# Shaping a nanobody against a KEOPS complex subunit

The target is a KEOPS complex subunit from Candidatus Thermoplasmatota: MRSAVIEIEFEERKDLDIIFRSVKPEVEKEIPKTKVSIEKIDNKMMILRIESKDTSSLRAACNSFLRWIETARSVKEVIEVEDN

The starting nanobody, numbered sequentially along its chain: QVQLQESGGGLVQAGGSLRLSCAASGGTSNLYDMGWFRQAPGKEREFVAASSKSGGSTYYADSVRGRFTISRDNAKNTVYLEMNSLKPEDTAVYYCAATNLRVRSYSSDLAYLFWGQGTQVTVSS

Modelled complex:
Amino acid sequence: MRSAVIEIEFEERKDLDIIFRSVKPEVEKEIPKTKVSIEKIDNKMMILRIESKDTSSLRAACNSFLRWIETARSVKEVIEVEDN
Amino acid sequence: QVQLQESGGGLVQAGGSLRLSCAASGGTSNLYDMGWFRQAPGKEREFVAASSKSGGSTYYADSVRGRFTISRDNAKNTVYLEMNSLKPEDTAVYYCAATNLRVRSYSSDLAYLFWGQGTQVTVSS
Repeated sequence: MRSAVIEIEFEERKDLDIIFRSVKPEVEKEIPKTKVSIEKIDNKMMILRIESKDTSSLRAACNSFLRWIETARSVKEVIEVEDN
Repeated sequence: QVQLQESGGGLVQAGGSLRLSCAASGGTSNLYDMGWFRQAPGKEREFVAASSKSGGSTYYADSVRGRFTISRDNAKNTVYLEMNSLKPEDTAVYYCAATNLRVRSYSSDLAYLFWGQGTQVTVSS
């Protein structure tokens, strides 16, 4: 078994809350041979924990969830610019 | 999409120096950490050095500390790796990596979203 803990820091609580809500449903989906959890800490940090059977599965899962988080952040930034 | 292009690799004698460059393009205004990883044949990719966007924080693997220097030019979206006192064990493909997420795990390749194609560095005896 291989595992990773990835800590992602946010400057504003509202950004953390929005991104967390966007990603949580994807984390709760069952993935064969992979366990994923996500939590918020101190209103400024998101912790992504992933456990997989092997290194290849771990890399794939980490990449997928980090890309999902990045996509959610990018969509949020576009919406905020348009509201100006 | 962010794209990374490395340059500066080549063949050098032990004790020599090389400077690697990595230019980022495409949506680069939000990049946080940029860094270098390397992979020798038959080995896992390993961390070399990383530089944060603001504050100038730099980080090094123990095996290169004191010999390699990372620097960053945010105006050009470019990160550099000055490699001095090169050893045969530094021979590897060197990859530039970047992320637009503010992660604390700067030394884990799992935390980086964008990768270059790599540049070969060969250090001969």

All structures here are computed, so every effect on binding is a prediction, not a measurement.

## CDR3 between the target's strand and helix

Here is the call for L to E at position 101, R to I at 102, L to M at 110 and A to R at 111, all in the binder's CDR3: predicted binding is far down. The mutant has no reliable pose to inspect. Binder L101 normally rests on target L66, I69 and E70, while R102 pairs with target E9 and E11, so adding an acid and removing a base plausibly both hurt. The starting sequence remains the working design.

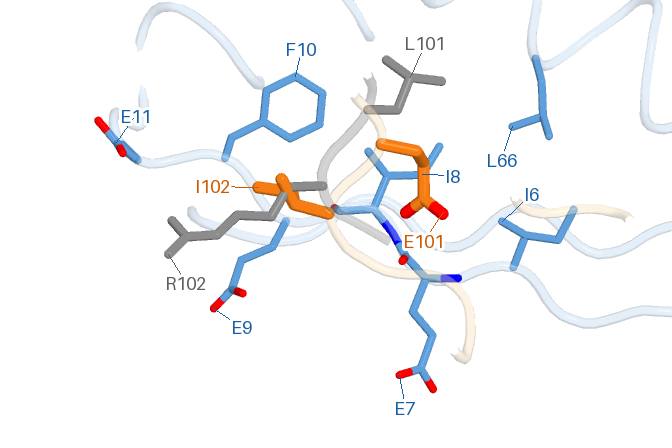
Changes R to I at 102 and L to E at 101, overlaid on the earlier pose near target E9, E11 and L66, with old side chains gray, new ones orange and target residues blue. The close-ups each come from a single predicted structure, whose polar contacts are dashed; a bond that most other predictions lack is treated as absent in the text.

In terms of predicted binding, L to Y at position 101 is an improvement over the working design. The tyrosine keeps target I69 and trades L66 and E70 for I8, F10 and R73. Its ring thus spans strand and helix, which probably explains the gain. Binder N30 also picks up target R73, although R102 loses its salt bridge to E11. The change is kept.

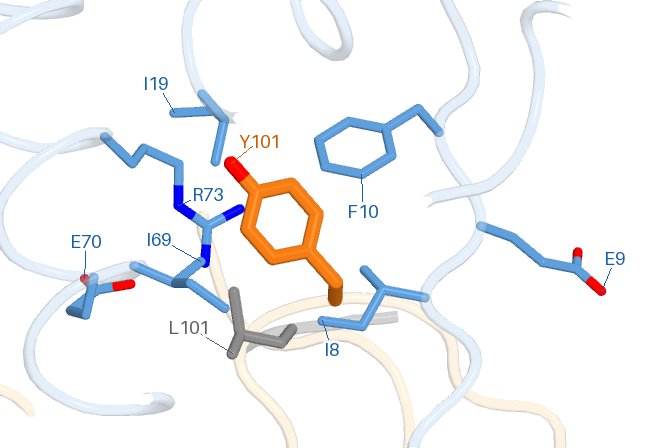
L to Y at 101, among target I8, F10, I69 and R73.

If we introduce Y to F at position 101 and L to F at 110, we expect tighter binding. Binder F101 lies against target I8, I69, E70 and R73. F110 retains the leucine's contacts with target L58, R59 and C62 and reaches A4, making a second aromatic bridge from helix to strand. Either change could be responsible, and both carry forward.

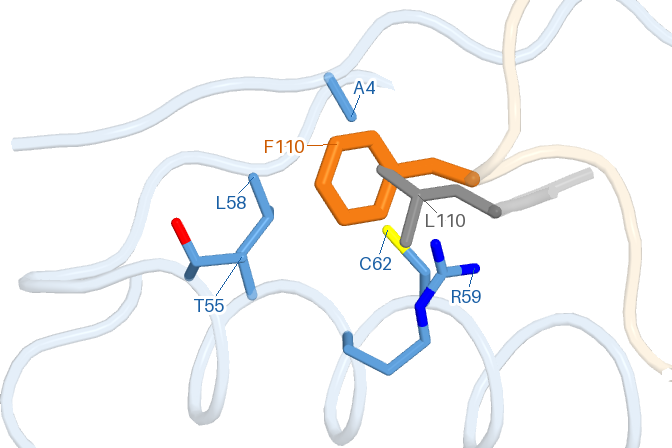
L to F at 110, beside target A4, L58, R59 and C62.

## Polar contacts around the two rings

If N to A at position 100, S to R at 105, D to E at 109 and F to R at 110 are introduced, the predicted verdict is severe impairment. No dependable complex emerges. The changes remove side chains that hydrogen-bond to target E70 and the backbones of L66 and E7, and put a charge where binder F110 fills a largely nonpolar site. None is adopted.

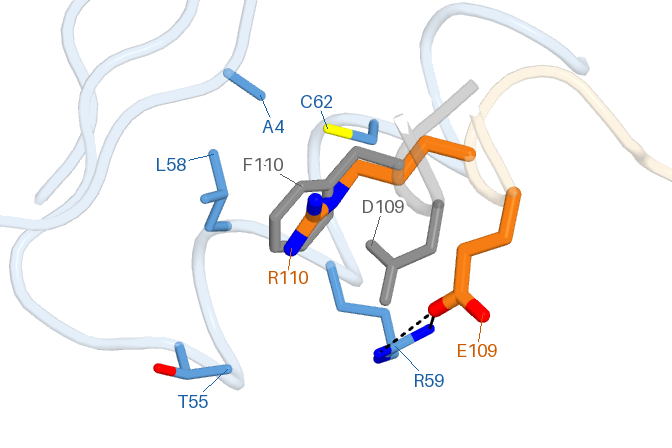
F to R at 110 and D to E at 109, near target L58, R59 and C62.

The next mutant carries R to S at position 102, S to I at 105, F to Q at 110 and L to Q at 113; the computed verdict is strongly detrimental. Its placement is uncertain too. Likely costs include the salt bridge from binder R102 to target E9 and the hydrophobic packing of F110 and L113, which glutamine would imitate poorly. The working design stands.

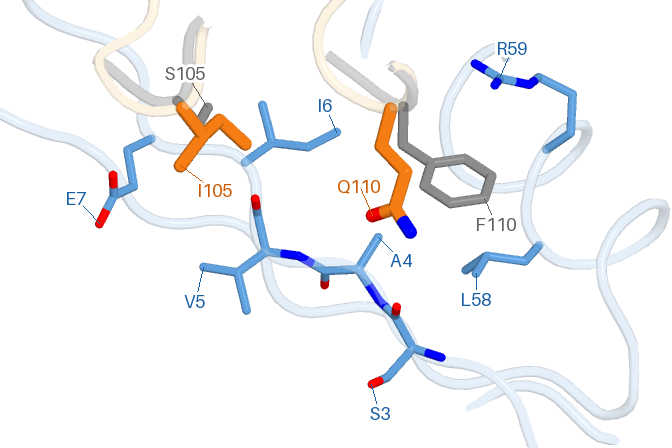
F to Q at 110 and S to I at 105, overlaid on the earlier pose near target A4, E7 and L58.

If you change N to S at position 30, N to T at 100, S to N at 108 and D to S at 109, predicted binding goes up. Binder N108 hydrogen-bonds to the backbone of target V5, which the shorter serine only grazes. S109 holds target R59 through hydrogen bonds, without the salt bridge. The backbones of S30 and T100 bond to target R73, while the old N100 bonds to L66 and E70 disappear. All four changes are kept, with their individual shares unknown.

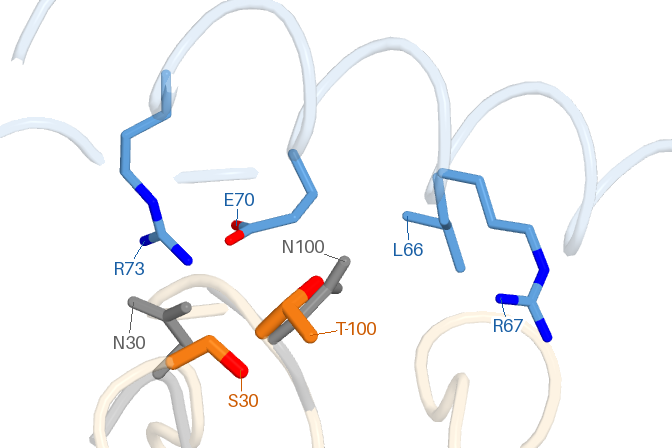
N to T at 100 and N to S at 30, beside target L66, E70 and R73.

## The helix from L66 to R73

Here is the call for D to S at position 33, T to I at 99, V to I at 103 and Y to P at 106: modelled binding is up. Binder I99 settles against target L66, a hydrophobic contact the threonine lacks. I103 only brushes target E7 and I8, and positions 33 and 106 make no lasting contact before or after, so any effect of those two is presumably indirect. All four enter the working design.

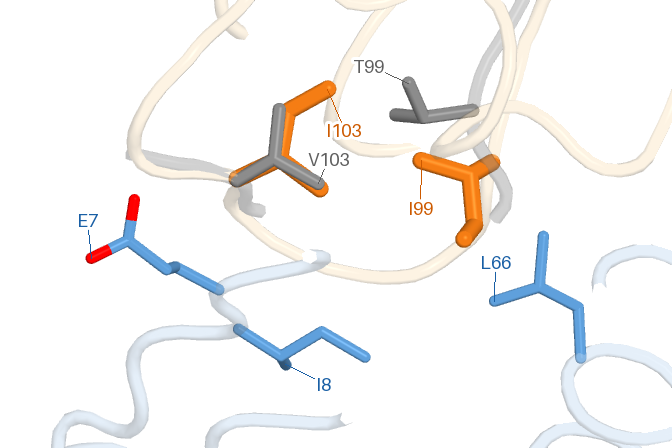
V to I at 103 and T to I at 99, with target E7, I8 and L66.

In terms of predicted binding, F to L at position 101 is a step backward from the working design. Leucine still touches target I8 and I69 but loses F10 and R73. This single change suggests that hydrophobicity alone is not enough, and that the site rewards the breadth of a ring. Binder F101 stays.

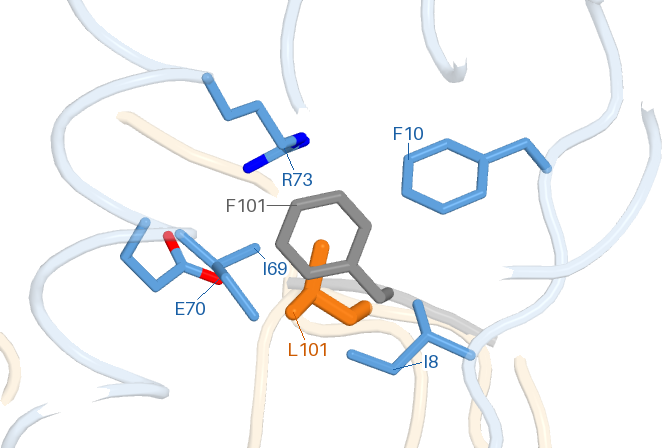
F to L at 101, among target I8, F10, I69 and R73.

If we introduce S to G at position 30, in CDR1, we expect roughly steady binding. The serine's hydrogen bond to target R73 vanishes, and glycine offers no stable replacement. That bond appears dispensable, perhaps because water can satisfy the arginine instead. The working design retains S30.

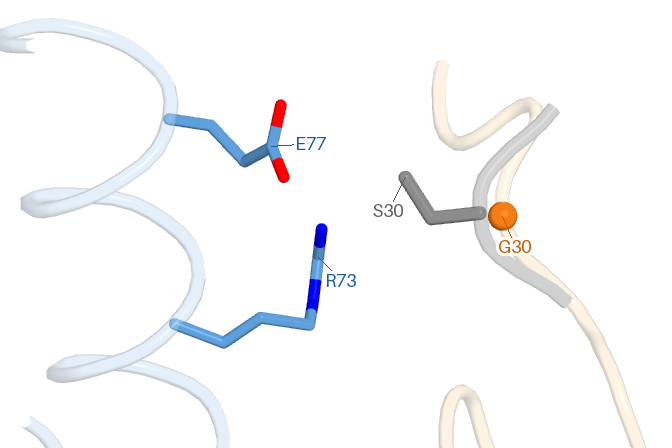
S to G at 30, near target R73 and E77.

If T to W at position 100 and F to Q at 101 are introduced, the verdict is a large predicted loss. Binder W100 preserves the contacts with target E70 and R73 and adds I69. Q101 gains a hydrogen bond to the backbone of target E9 but gives up F10, I69 and R73. Losing the ring fits the leucine result, though the bulky tryptophan may also contribute, since binder L113 and F114 both leave E70. Neither change is kept.

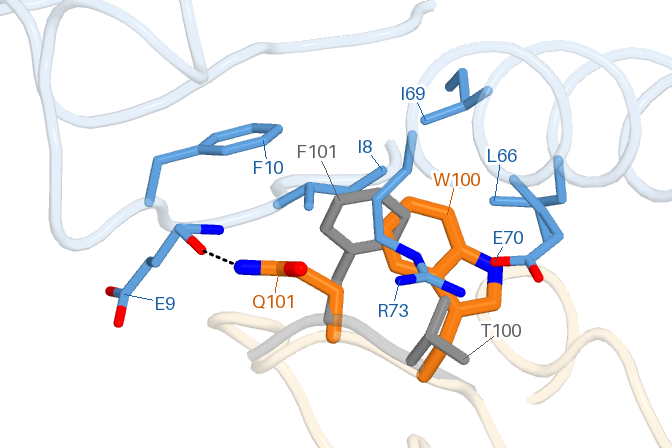
F to Q at 101 and T to W at 100, with target E9, F10, I69, E70 and R73.

## The patch around R59 and the strand edge

For the mutant with T to A at position 100, I to V at 103, S to D at 109 and F to L at 110, the prediction is markedly detrimental. Binder A100 loses target E70, L110 no longer reaches A4, and V103 remains marginal. D109 restores the salt bridge to target R59, but N108 loses its bond to V5. Several small losses may add up here, and the mutant is set aside.

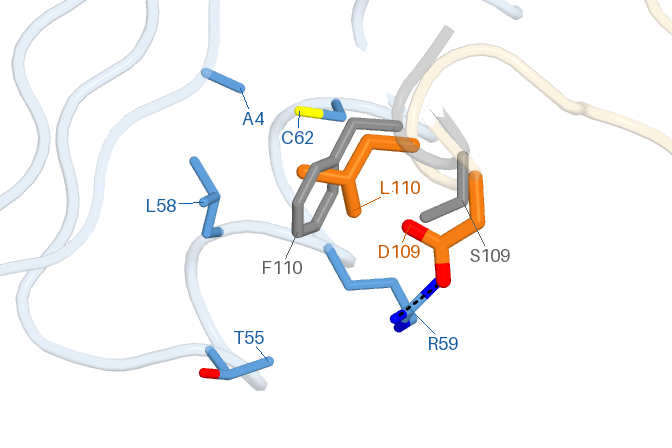
F to L at 110 and S to D at 109, beside target A4, R59 and C62.

If you change F to L at position 101, I to E at 103, R to Y at 104 and F to Y at 110, expected binding goes down sharply. Without a trustworthy pose, we can only reason from the old contacts. L101 is already unfavorable alone, while adding E103 and removing R104 makes the binder more negative beside target E7 and E9. The working design is unchanged.

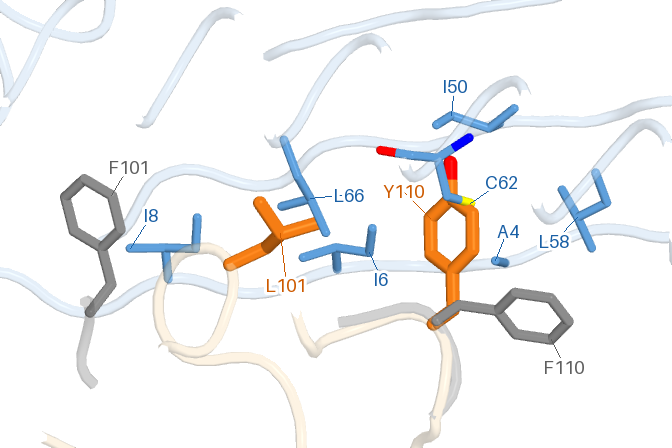
F to Y at 110 and F to L at 101, overlaid on the earlier pose near target A4, I8, L58 and C62.

Here is the call for S to P at position 109: predicted binding is essentially flat. Proline lacks the hydroxyl that bonds to target R59, but its backbone bonds to that arginine instead, which may compensate. Binder S109 is retained.

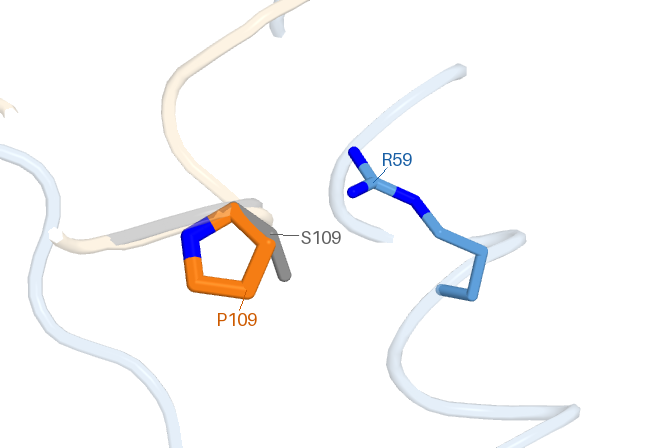
S to P at 109, next to target R59.

In terms of modelled binding, F to Y at position 110 is neither a clear gain nor a clear loss. Both rings cover target A4, L58, R59 and C62, so the hydroxyl seems tolerated. This also makes Y110 an unlikely main cause of the earlier drop in the mutant that contains it. The working design keeps F110.

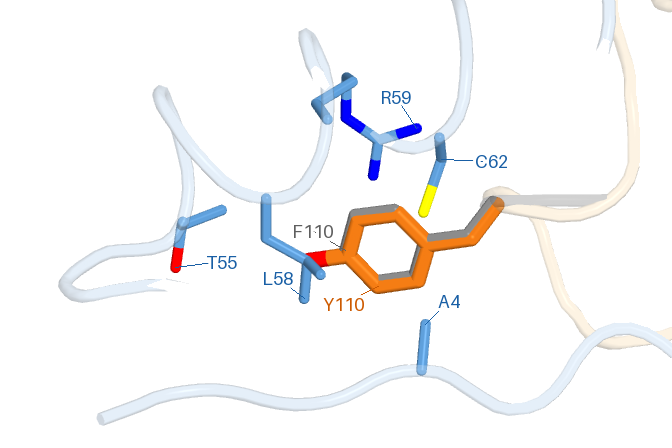
F to Y at 110, among target A4, L58, R59 and C62.

If we introduce F to T at position 110 and L to Y at 113, we expect looser binding. The small threonine touches target A4 and C62 but misses L58 and R59, and binder S109 loses its bond to R59. Y113 meets the same target residues as the leucine: L66, R67 and E70. The contacts point toward position 110, although the pair cannot separate the effects. Both changes are dropped.

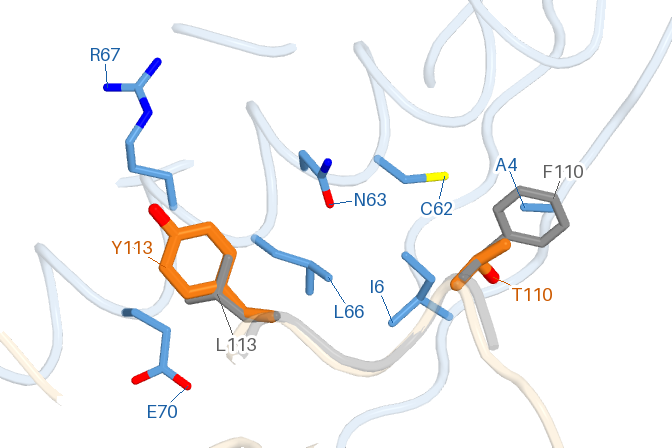
F to T at 110 and L to Y at 113, with target A4, C62, L66, R67 and E70.

If R to Y at position 104 and N to Y at 108 are introduced, the computed verdict is heavy impairment. The mutant cannot be placed with confidence. In the working design, binder R104 lies along target E7, E9 and M45 and forms a salt bridge with E9, while N108 bonds to the V5 backbone. Tyrosine cannot supply the charge at 104 and may be too large at 108. Neither change is adopted.

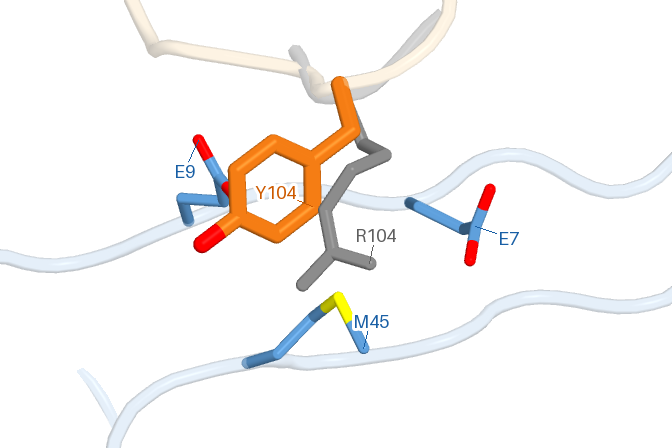
R to Y at 104, overlaid on the earlier pose beside target E7, E9 and M45.

## The whole interface

The best design, predicted to bind far better than the start and with a confidently modelled interface, is: QVQLQESGGGLVQAGGSLRLSCAASGGTSSLYSMGWFRQAPGKEREFVAASSKSGGSTYYADSVRGRFTISRDNAKNTVYLEMNSLKPEDTAVYYCAAITFRIRSPSNSFAYLFWGQGTQVTVSS

It differs from the start by S30, S33, I99, T100, F101, I103, P106, N108, S109 and F110.

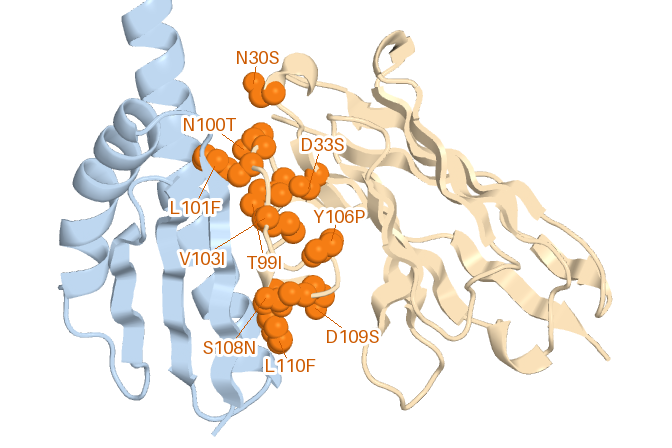
The final complex, with the target pale blue, the binder pale orange and side chains that differ from the start as orange spheres.

The predictions favor a CDR3 that bridges the target's strand and helix with two aromatic rings. Binder position 101 takes F or Y against target I8, F10, I69 and R73, and position 110 takes F or Y against A4, L58, R59 and C62. Hydrophobic I99 and L113 on the binder cover target L66, and T100 bonds to E70.

Along the acidic strand, the favored designs keep binder R102 and R104, which pair backbone to backbone with target E9 and E7 and supply positive charge, while N108 bonds to V5. These positions are only changed in combinations, so their individual importance is less certain. Binder positions 30 and 109 look more forgiving.

The predictions argue against smaller or nonaromatic polar side chains at 101 and 110 and, more tentatively, against removing those arginines or adding acids beside the target's glutamates.